# Mutating a helical minibinder against an anti-sigma factor antagonist

The site on the anti-sigma factor antagonist from Rhodobacterales posed a problem of mixed chemistry. Its helices exposed leucine, valine and methionine next to small serines and a glycine, while the neighbouring loops set a phenylalanine among charged side chains. A binder had to cover the nonpolar surface and also accommodate polar groups that would otherwise bond with water.

Target sequence: MDVRLDIEPIPDGLIVKVCASRVDAAAALAFRDAFRQATAKTEGARVILDMEDVTFLDSSGLGTLVAMRKSLGQDRQLELTSLSPLVDKVLRLTAMDKVFAIHPNKTAALNQSA

Starting minibinder, 92 residues long: SNIEKLKRIIKELAEDYDEEEREILKSFLKYIEKHKDSKEVRVLLESLSDDELRQFIKDLVDVTEAGKPENMERIFKTLIKMKYIYIQELNQ

Nothing was measured experimentally: all structures and binding effects were computational predictions. The binder met the target mainly through its fourth and fifth helices. At each step a script made one mutation in the running best, and only mutations described as carried forward were kept.

## Step 1: Ala66→Gly

Ala66→Gly scored far below the starting design. The alanine, in binder helix 4, had rested against target Val66, and the glycine variant could not be placed reliably on the target. Glycine removes a methyl group and makes a helix more flexible, and either effect may have contributed.

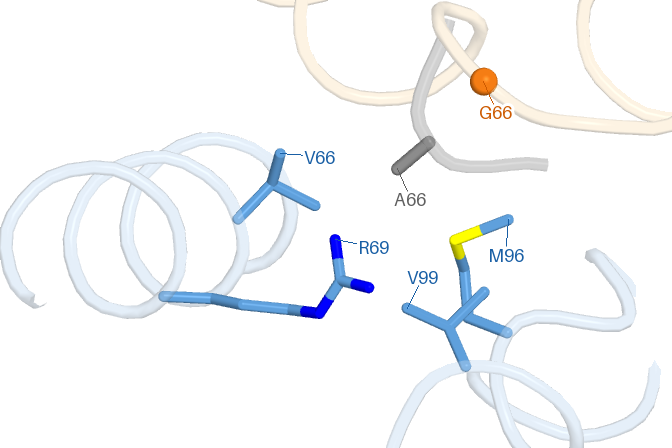
Ala66→Gly laid onto the earlier pose, with the old side chain gray, the new residue orange, and target Val66, Arg69, Met96 and Val99 blue. Here and below, any dashes link polar atoms that lie close in one sampled model; only those that persist from model to model count as bonds in the text.

## Step 2: Tyr86→Leu

With Tyr86→Leu, the modelled interface deteriorated sharply. From binder helix 5, the tyrosine had lain against target Asp24, Ala25, Phe56 and Asp58, whereas leucine gave no dependable binding arrangement. A purely hydrocarbon side chain was probably a poor partner for a patch bordered by aspartates.

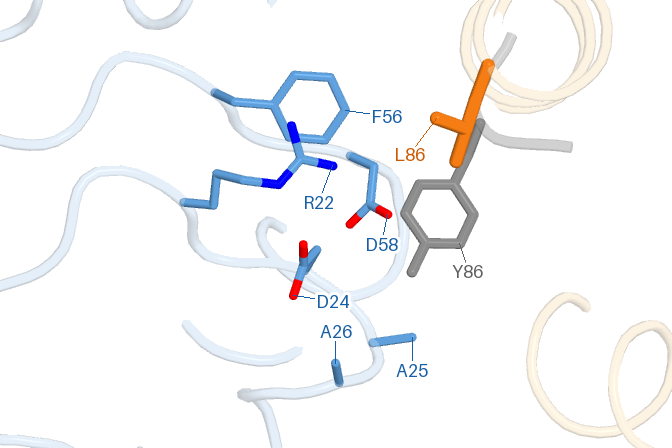
Tyr86→Leu beside target Arg22, Asp24, Ala25, Phe56 and Asp58.

## Step 3: Asp59→Glu

Asp59→Glu scored about level with the running best and was not kept. The aspartate in binder helix 4 had formed a salt bridge with target Arg32, hydrogen-bonded to Ser60 and touched Gly63. The longer glutamate bonded to target Ser59 and Ser60 instead, while binder Tyr86 lost contact with target Asp24. The gains and losses apparently balanced.

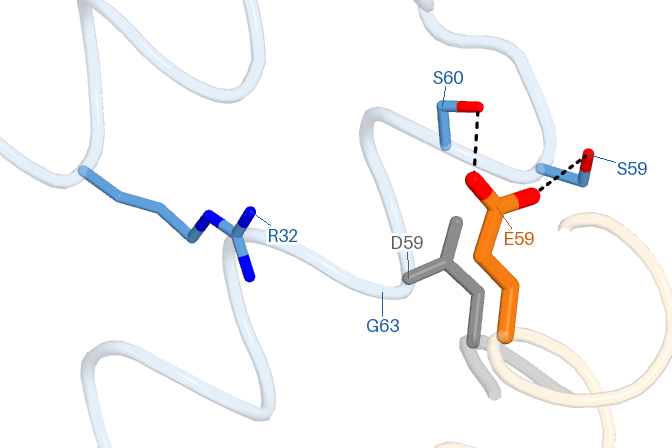
Asp59→Glu with target Arg32, Ser59, Ser60 and Gly63.

## Step 4: Tyr86→Phe

Tyr86→Phe fell far below the running best. Phenylalanine retained the ring of the residue that had met target Asp24, Ala25, Phe56 and Asp58, yet the binder's placement became uncertain. Since only the hydroxyl was removed, the result suggested that a polar group mattered beside these acidic loops.

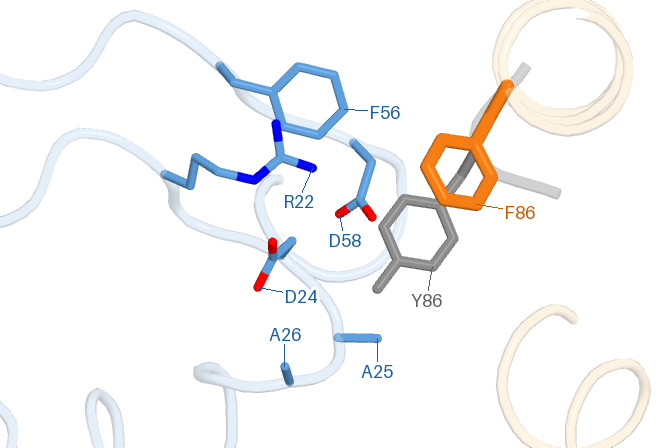
Tyr86→Phe near target Asp24, Ala25, Phe56 and Asp58.

## Step 5: Glu89→Leu

A large deterioration of the modelled interface followed Glu89→Leu. The glutamate, near the end of binder helix 5, had formed a salt bridge with target Arg22. Leucine cannot pair with that charge, and no convincing complex emerged, so the bridge may have helped to position this end of the helix.

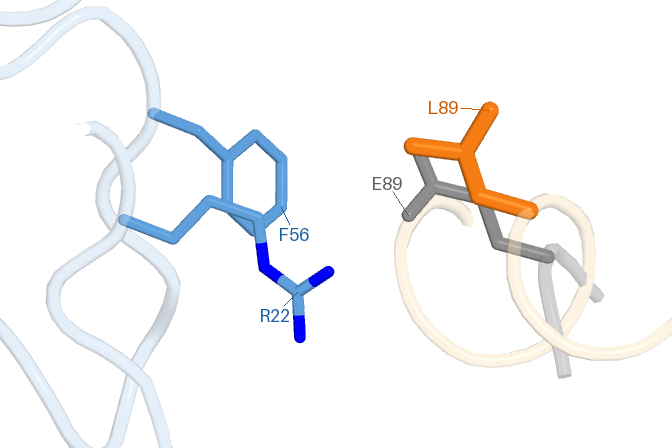
Glu89→Leu with target Arg22 and Phe56.

## Step 6: Val63→Trp

Val63→Trp scored far below the running best. The valine in binder helix 4 had made nonpolar contact with target Leu62 and Met96, but the tryptophan variant had no well-defined position on the target. The indole was probably too bulky for the space between the helices.

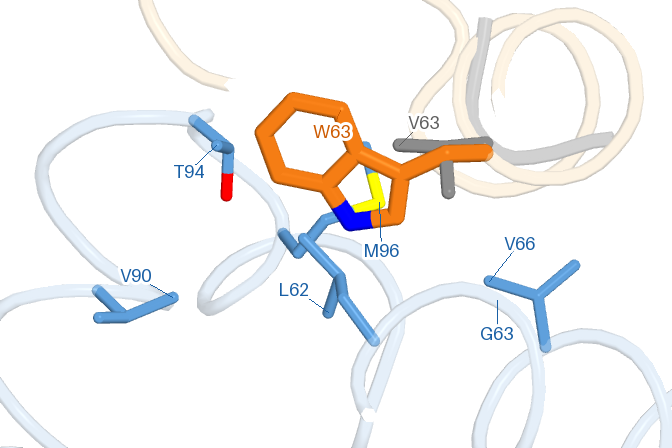
Val63→Trp laid onto the earlier pose, among target Leu62, Gly63, Val66 and Met96.

## Step 7: Phe56→Trp

The modelled interface deteriorated greatly with Phe56→Trp in binder helix 4. Phenylalanine had leaned on target Ser59, and tryptophan hydrogen-bonded to that serine. However, binder Asp59 lost contact with target Gly63, and binder Tyr86 with target Asp24 and Asp58. The larger ring may have shifted the binder, costing more than the new bond supplied.

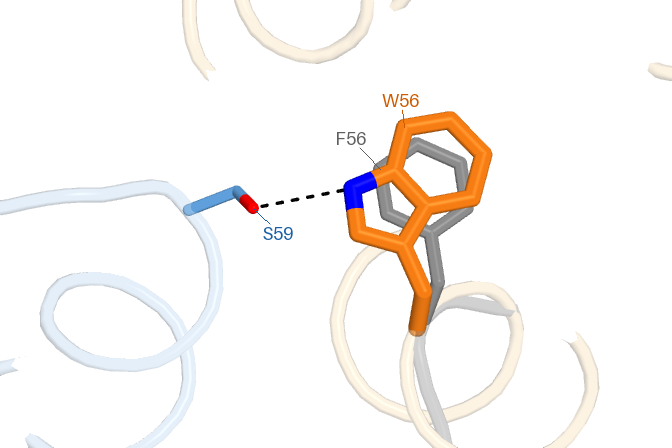
The binder's Phe56→Trp mutation next to target Ser59.

## Step 8: Lys83→Arg

Lys83→Arg scored far below the running best. The lysine in binder helix 5 had only grazed target Ala25, Asp58, Ser59 and Ser60, yet arginine left the complex poorly defined. Such light contacts did not explain the size of the loss, although the broader guanidinium group may have lacked room.

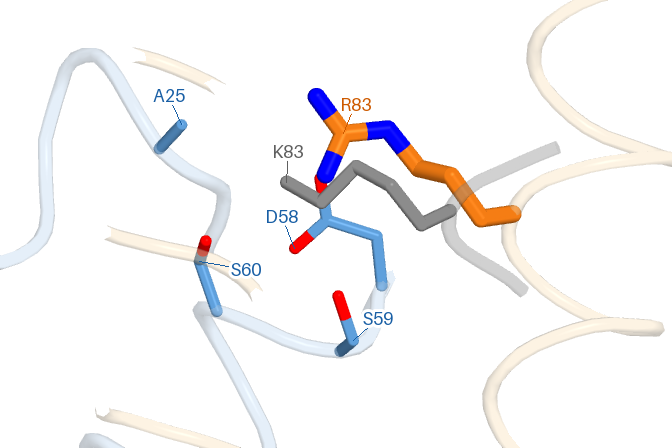
Lys83→Arg facing target Ala25, Asp58, Ser59 and Ser60.

## Step 9: Asp59→Asn

Asp59→Asn made little difference, and the running best stayed as it was. The neutral amide replaced the salt bridge to target Arg32 with a hydrogen bond and still touched target Gly63, but no longer bonded to Ser60. Together with the glutamate result, this suggested that binder position 59 needed neither a charge nor one exact set of partners.

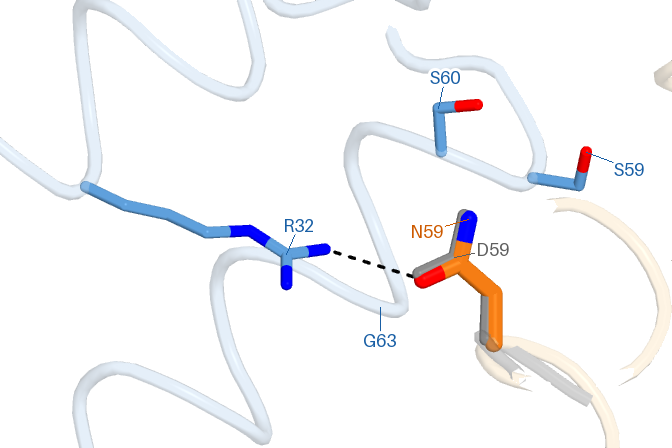
Asp59→Asn beside target Arg32, Ser59, Ser60 and Gly63.

## Step 10: Asn71→Val

With Asn71→Val, the design dropped far below the running best. The asparagine, in the loop joining binder helices 4 and 5, had touched target Ala95, and valine yielded no trustworthy placement. Asparagine adopts backbone angles that β-branched valine disfavors, so the cause may have been the shape of the loop.

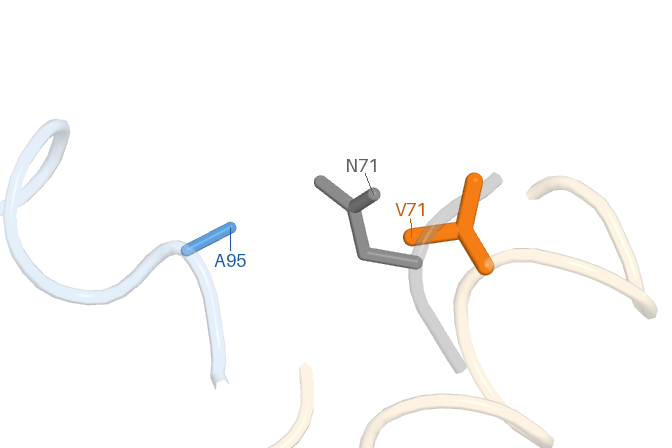
Asn71→Val laid onto the earlier pose, near target Ala95.

## Step 11: Leu90→Gln

Leu90→Gln scored above the running best and was carried forward. Neither residue, near the end of binder helix 5, made lasting contact with the target, so contacts did not explain the gain. A polar side chain may simply have suited this end of the helix better.

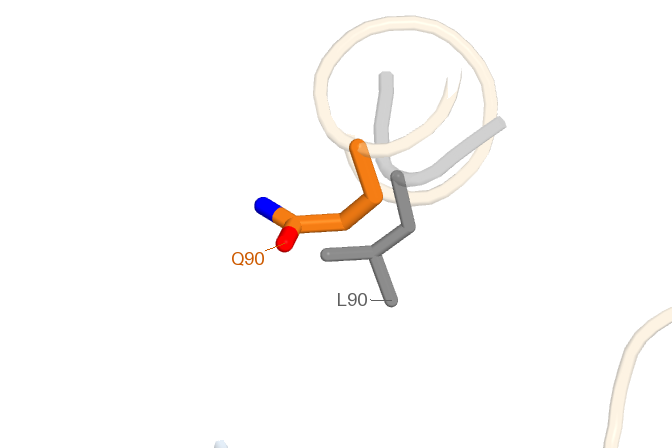
Leu90→Gln, with no target residue close enough to be drawn.

## Step 12: Met82→Leu

Met82→Leu scored below the new running best. Both side chains reached from binder helix 5 to target Asp58 and Val90, but with leucine, binder Arg74 no longer lay against target Leu93, nor binder Tyr86 against target Asp58. Branched leucine may have fitted less easily than slender, flexible methionine.

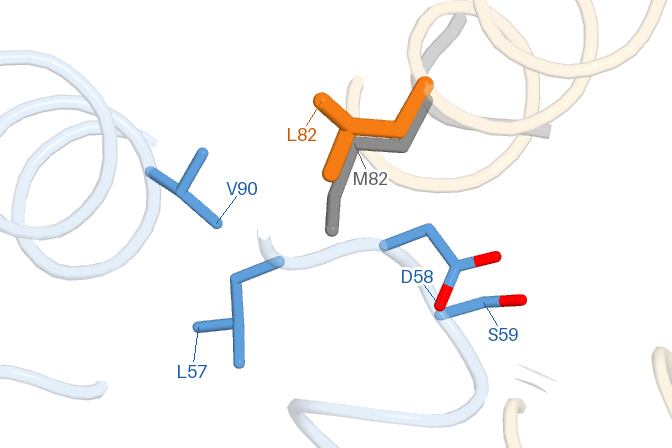
Met82→Leu with target Leu57, Asp58, Ser59 and Val90.

## Step 13: Ala66→Ser

Ala66→Ser made the modelled interface deteriorate severely. Serine still touched target Val66, but binder Asn71 parted from target Ala95, binder Arg74 lost its hydrogen bond to the backbone of target Arg92, and binder Tyr86 left target Asp58. Like glycine, serine is less hydrophobic and less helix-favoring than alanine, which could account for both results.

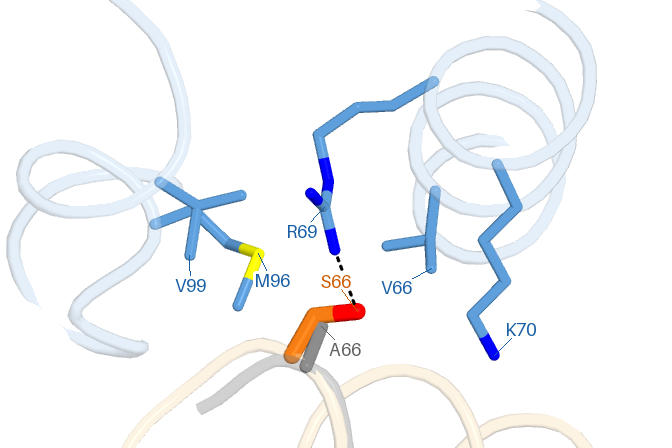
Ala66→Ser among target Val66, Arg69, Lys70, Met96 and Val99.

## Step 14: Val63→Ile

The modelled interface improved with Val63→Ile, which was carried forward alongside Leu90→Gln. Isoleucine kept the contacts with target Leu62 and Met96 and also reached target Gly63. One extra carbon plausibly filled a space that tryptophan had overfilled.

Other contacts shifted too. Binder Asp59, Thr78 and Leu79 gained contact with target Ser59, Val90 and Thr94, respectively. The hydrogen bonds from binder Asp59 to target Ser60 and from binder Arg74 to target Arg92 were lost, as was the contact of binder Asn71 with target Ala95.

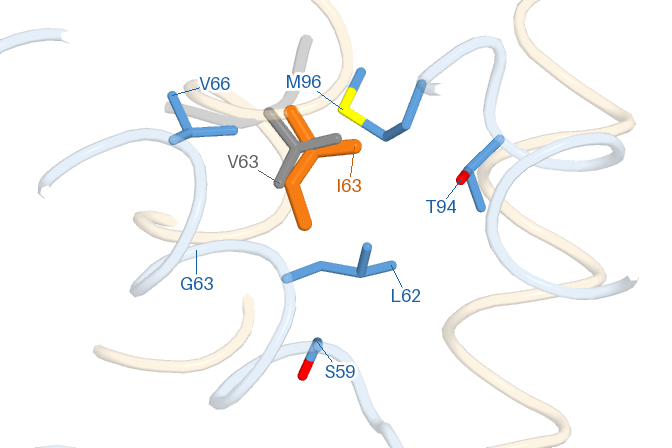
Val63→Ile with target Ser59, Leu62, Gly63, Val66, Thr94 and Met96.

## Step 15: Met82→Gln

Met82→Gln scored above the running best and was carried forward as well. In that design, methionine had touched target Phe56, Asp58, Leu86 and Val90. Glutamine kept Asp58 and Val90 and added a hydrogen bond to the backbone of target Leu57, while binder Thr78 lost contact with target Val90. Similar reach with a polar tip apparently outweighed the reduced nonpolar contact.

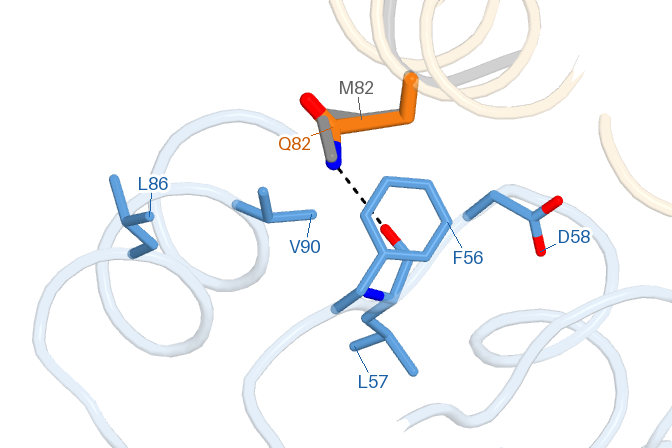
Met82→Gln beside target Phe56, Leu57, Asp58, Leu86 and Val90.

## Step 16: Gln82→Leu

With Gln82→Leu, the modelled interface deteriorated. Leucine still met target Asp58 and Val90 but could not bond to the Leu57 backbone. Binder Leu79 also lost contact with target Thr94, and binder Lys83 lost a hydrogen bond to target Ser60. A restored salt bridge between binder Asp59 and target Arg32 did not compensate. Position 82 again seemed to prefer a longer, more flexible side chain.

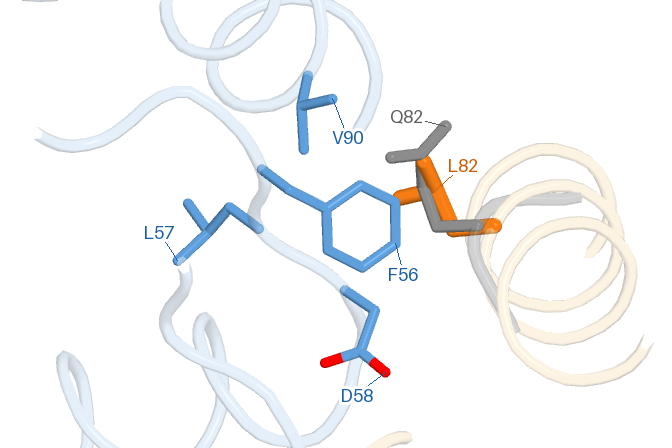
Gln82→Leu near target Phe56, Leu57, Asp58 and Val90.

## Step 17: Thr78→Ser

Thr78→Ser came in below the running best. The threonine in binder helix 5 had sat against target Leu93 and Thr94, whereas serine only brushed those residues and Val90. Since serine retains the hydroxyl, the useful contact probably came from threonine's methyl group.

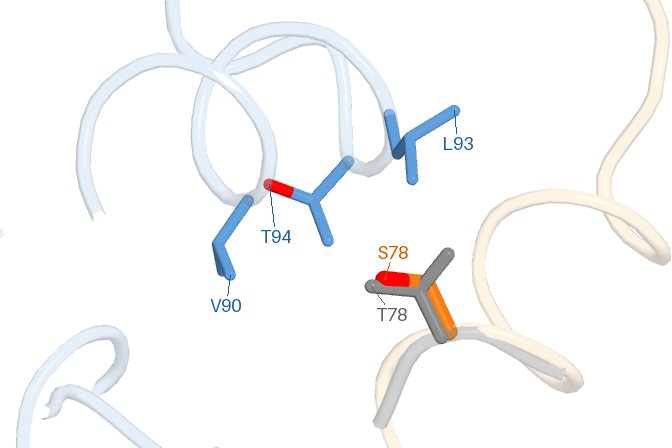
Thr78→Ser with target Val90, Leu93 and Thr94.

## Step 18: Tyr86→Asn

Tyr86→Asn scored on a par with the running best and was not kept. Tyrosine had covered target Asp24, Ala25 and Phe56, while asparagine retained Phe56 and hydrogen-bonded to target Arg22 and Asp58. Polarity therefore seemed more important here than an aromatic ring, although leucine and phenylalanine had been tested in an earlier design.

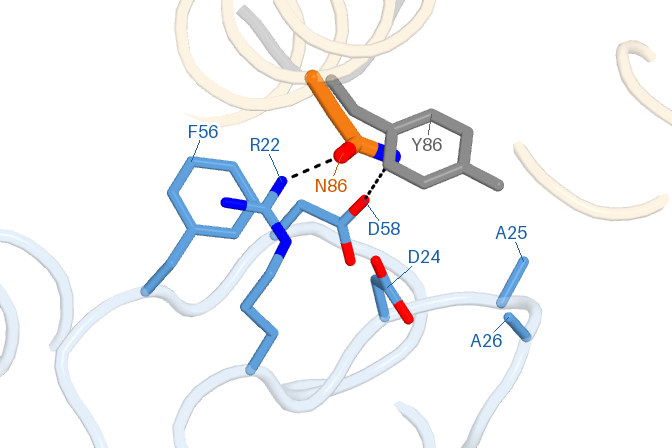
Tyr86→Asn among target Arg22, Asp24, Ala25, Phe56 and Asp58.

## The final design: Val63→Ile, Met82→Gln and Leu90→Gln

The overall best was the design from step 15. It scored far above the start, and its interface was predicted with confidence.

Final sequence: SNIEKLKRIIKELAEDYDEEEREILKSFLKYIEKHKDSKEVRVLLESLSDDELRQFIKDLVDITEAGKPENMERIFKTLIKQKYIYIQEQNQ

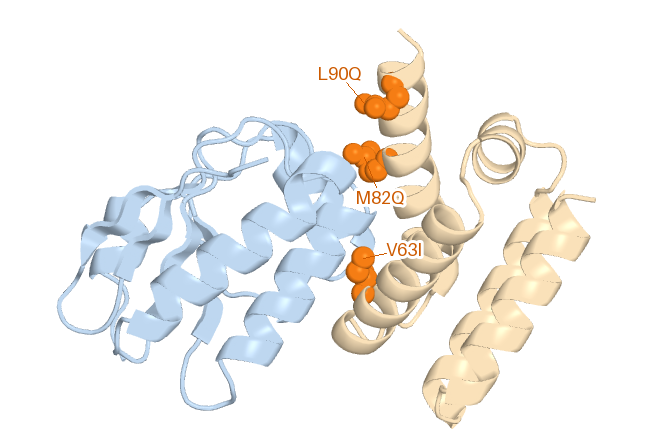
The whole final complex, with the target pale blue, the binder pale orange and the side chains that differ from the start as orange spheres.

## What the predictions favored

On binder helix 4, the predictions favored closely sized nonpolar side chains: Ile63 against target Leu62, Gly63 and Met96, Ala66 against target Val66, and Phe56 against target Ser59. Binder position 59 tolerated aspartate, glutamate or asparagine, and the following loop did better with Asn71 than with valine.

On helix 5, binder Arg74, Ile75, Thr78 and Leu79 covered the region around target Leu93 and Thr94. Only Thr78 was varied, and its methyl appeared useful. Further along, the predictions favored polar partners for the target's loops: binder Gln82 for the Leu57 backbone, Lys83 for Asp58 and Ser60, tyrosine or asparagine at 86 for the charged patch around Phe56, and Glu89 for Arg22. Glutamine was preferred at binder position 90 without any lasting contact.

The changes to avoid in the binder, by these predictions, were tryptophan at 56 or 63, glycine or serine at 66, valine at 71, serine at 78, leucine at 82, arginine at 83, and purely nonpolar side chains at 86 or 89.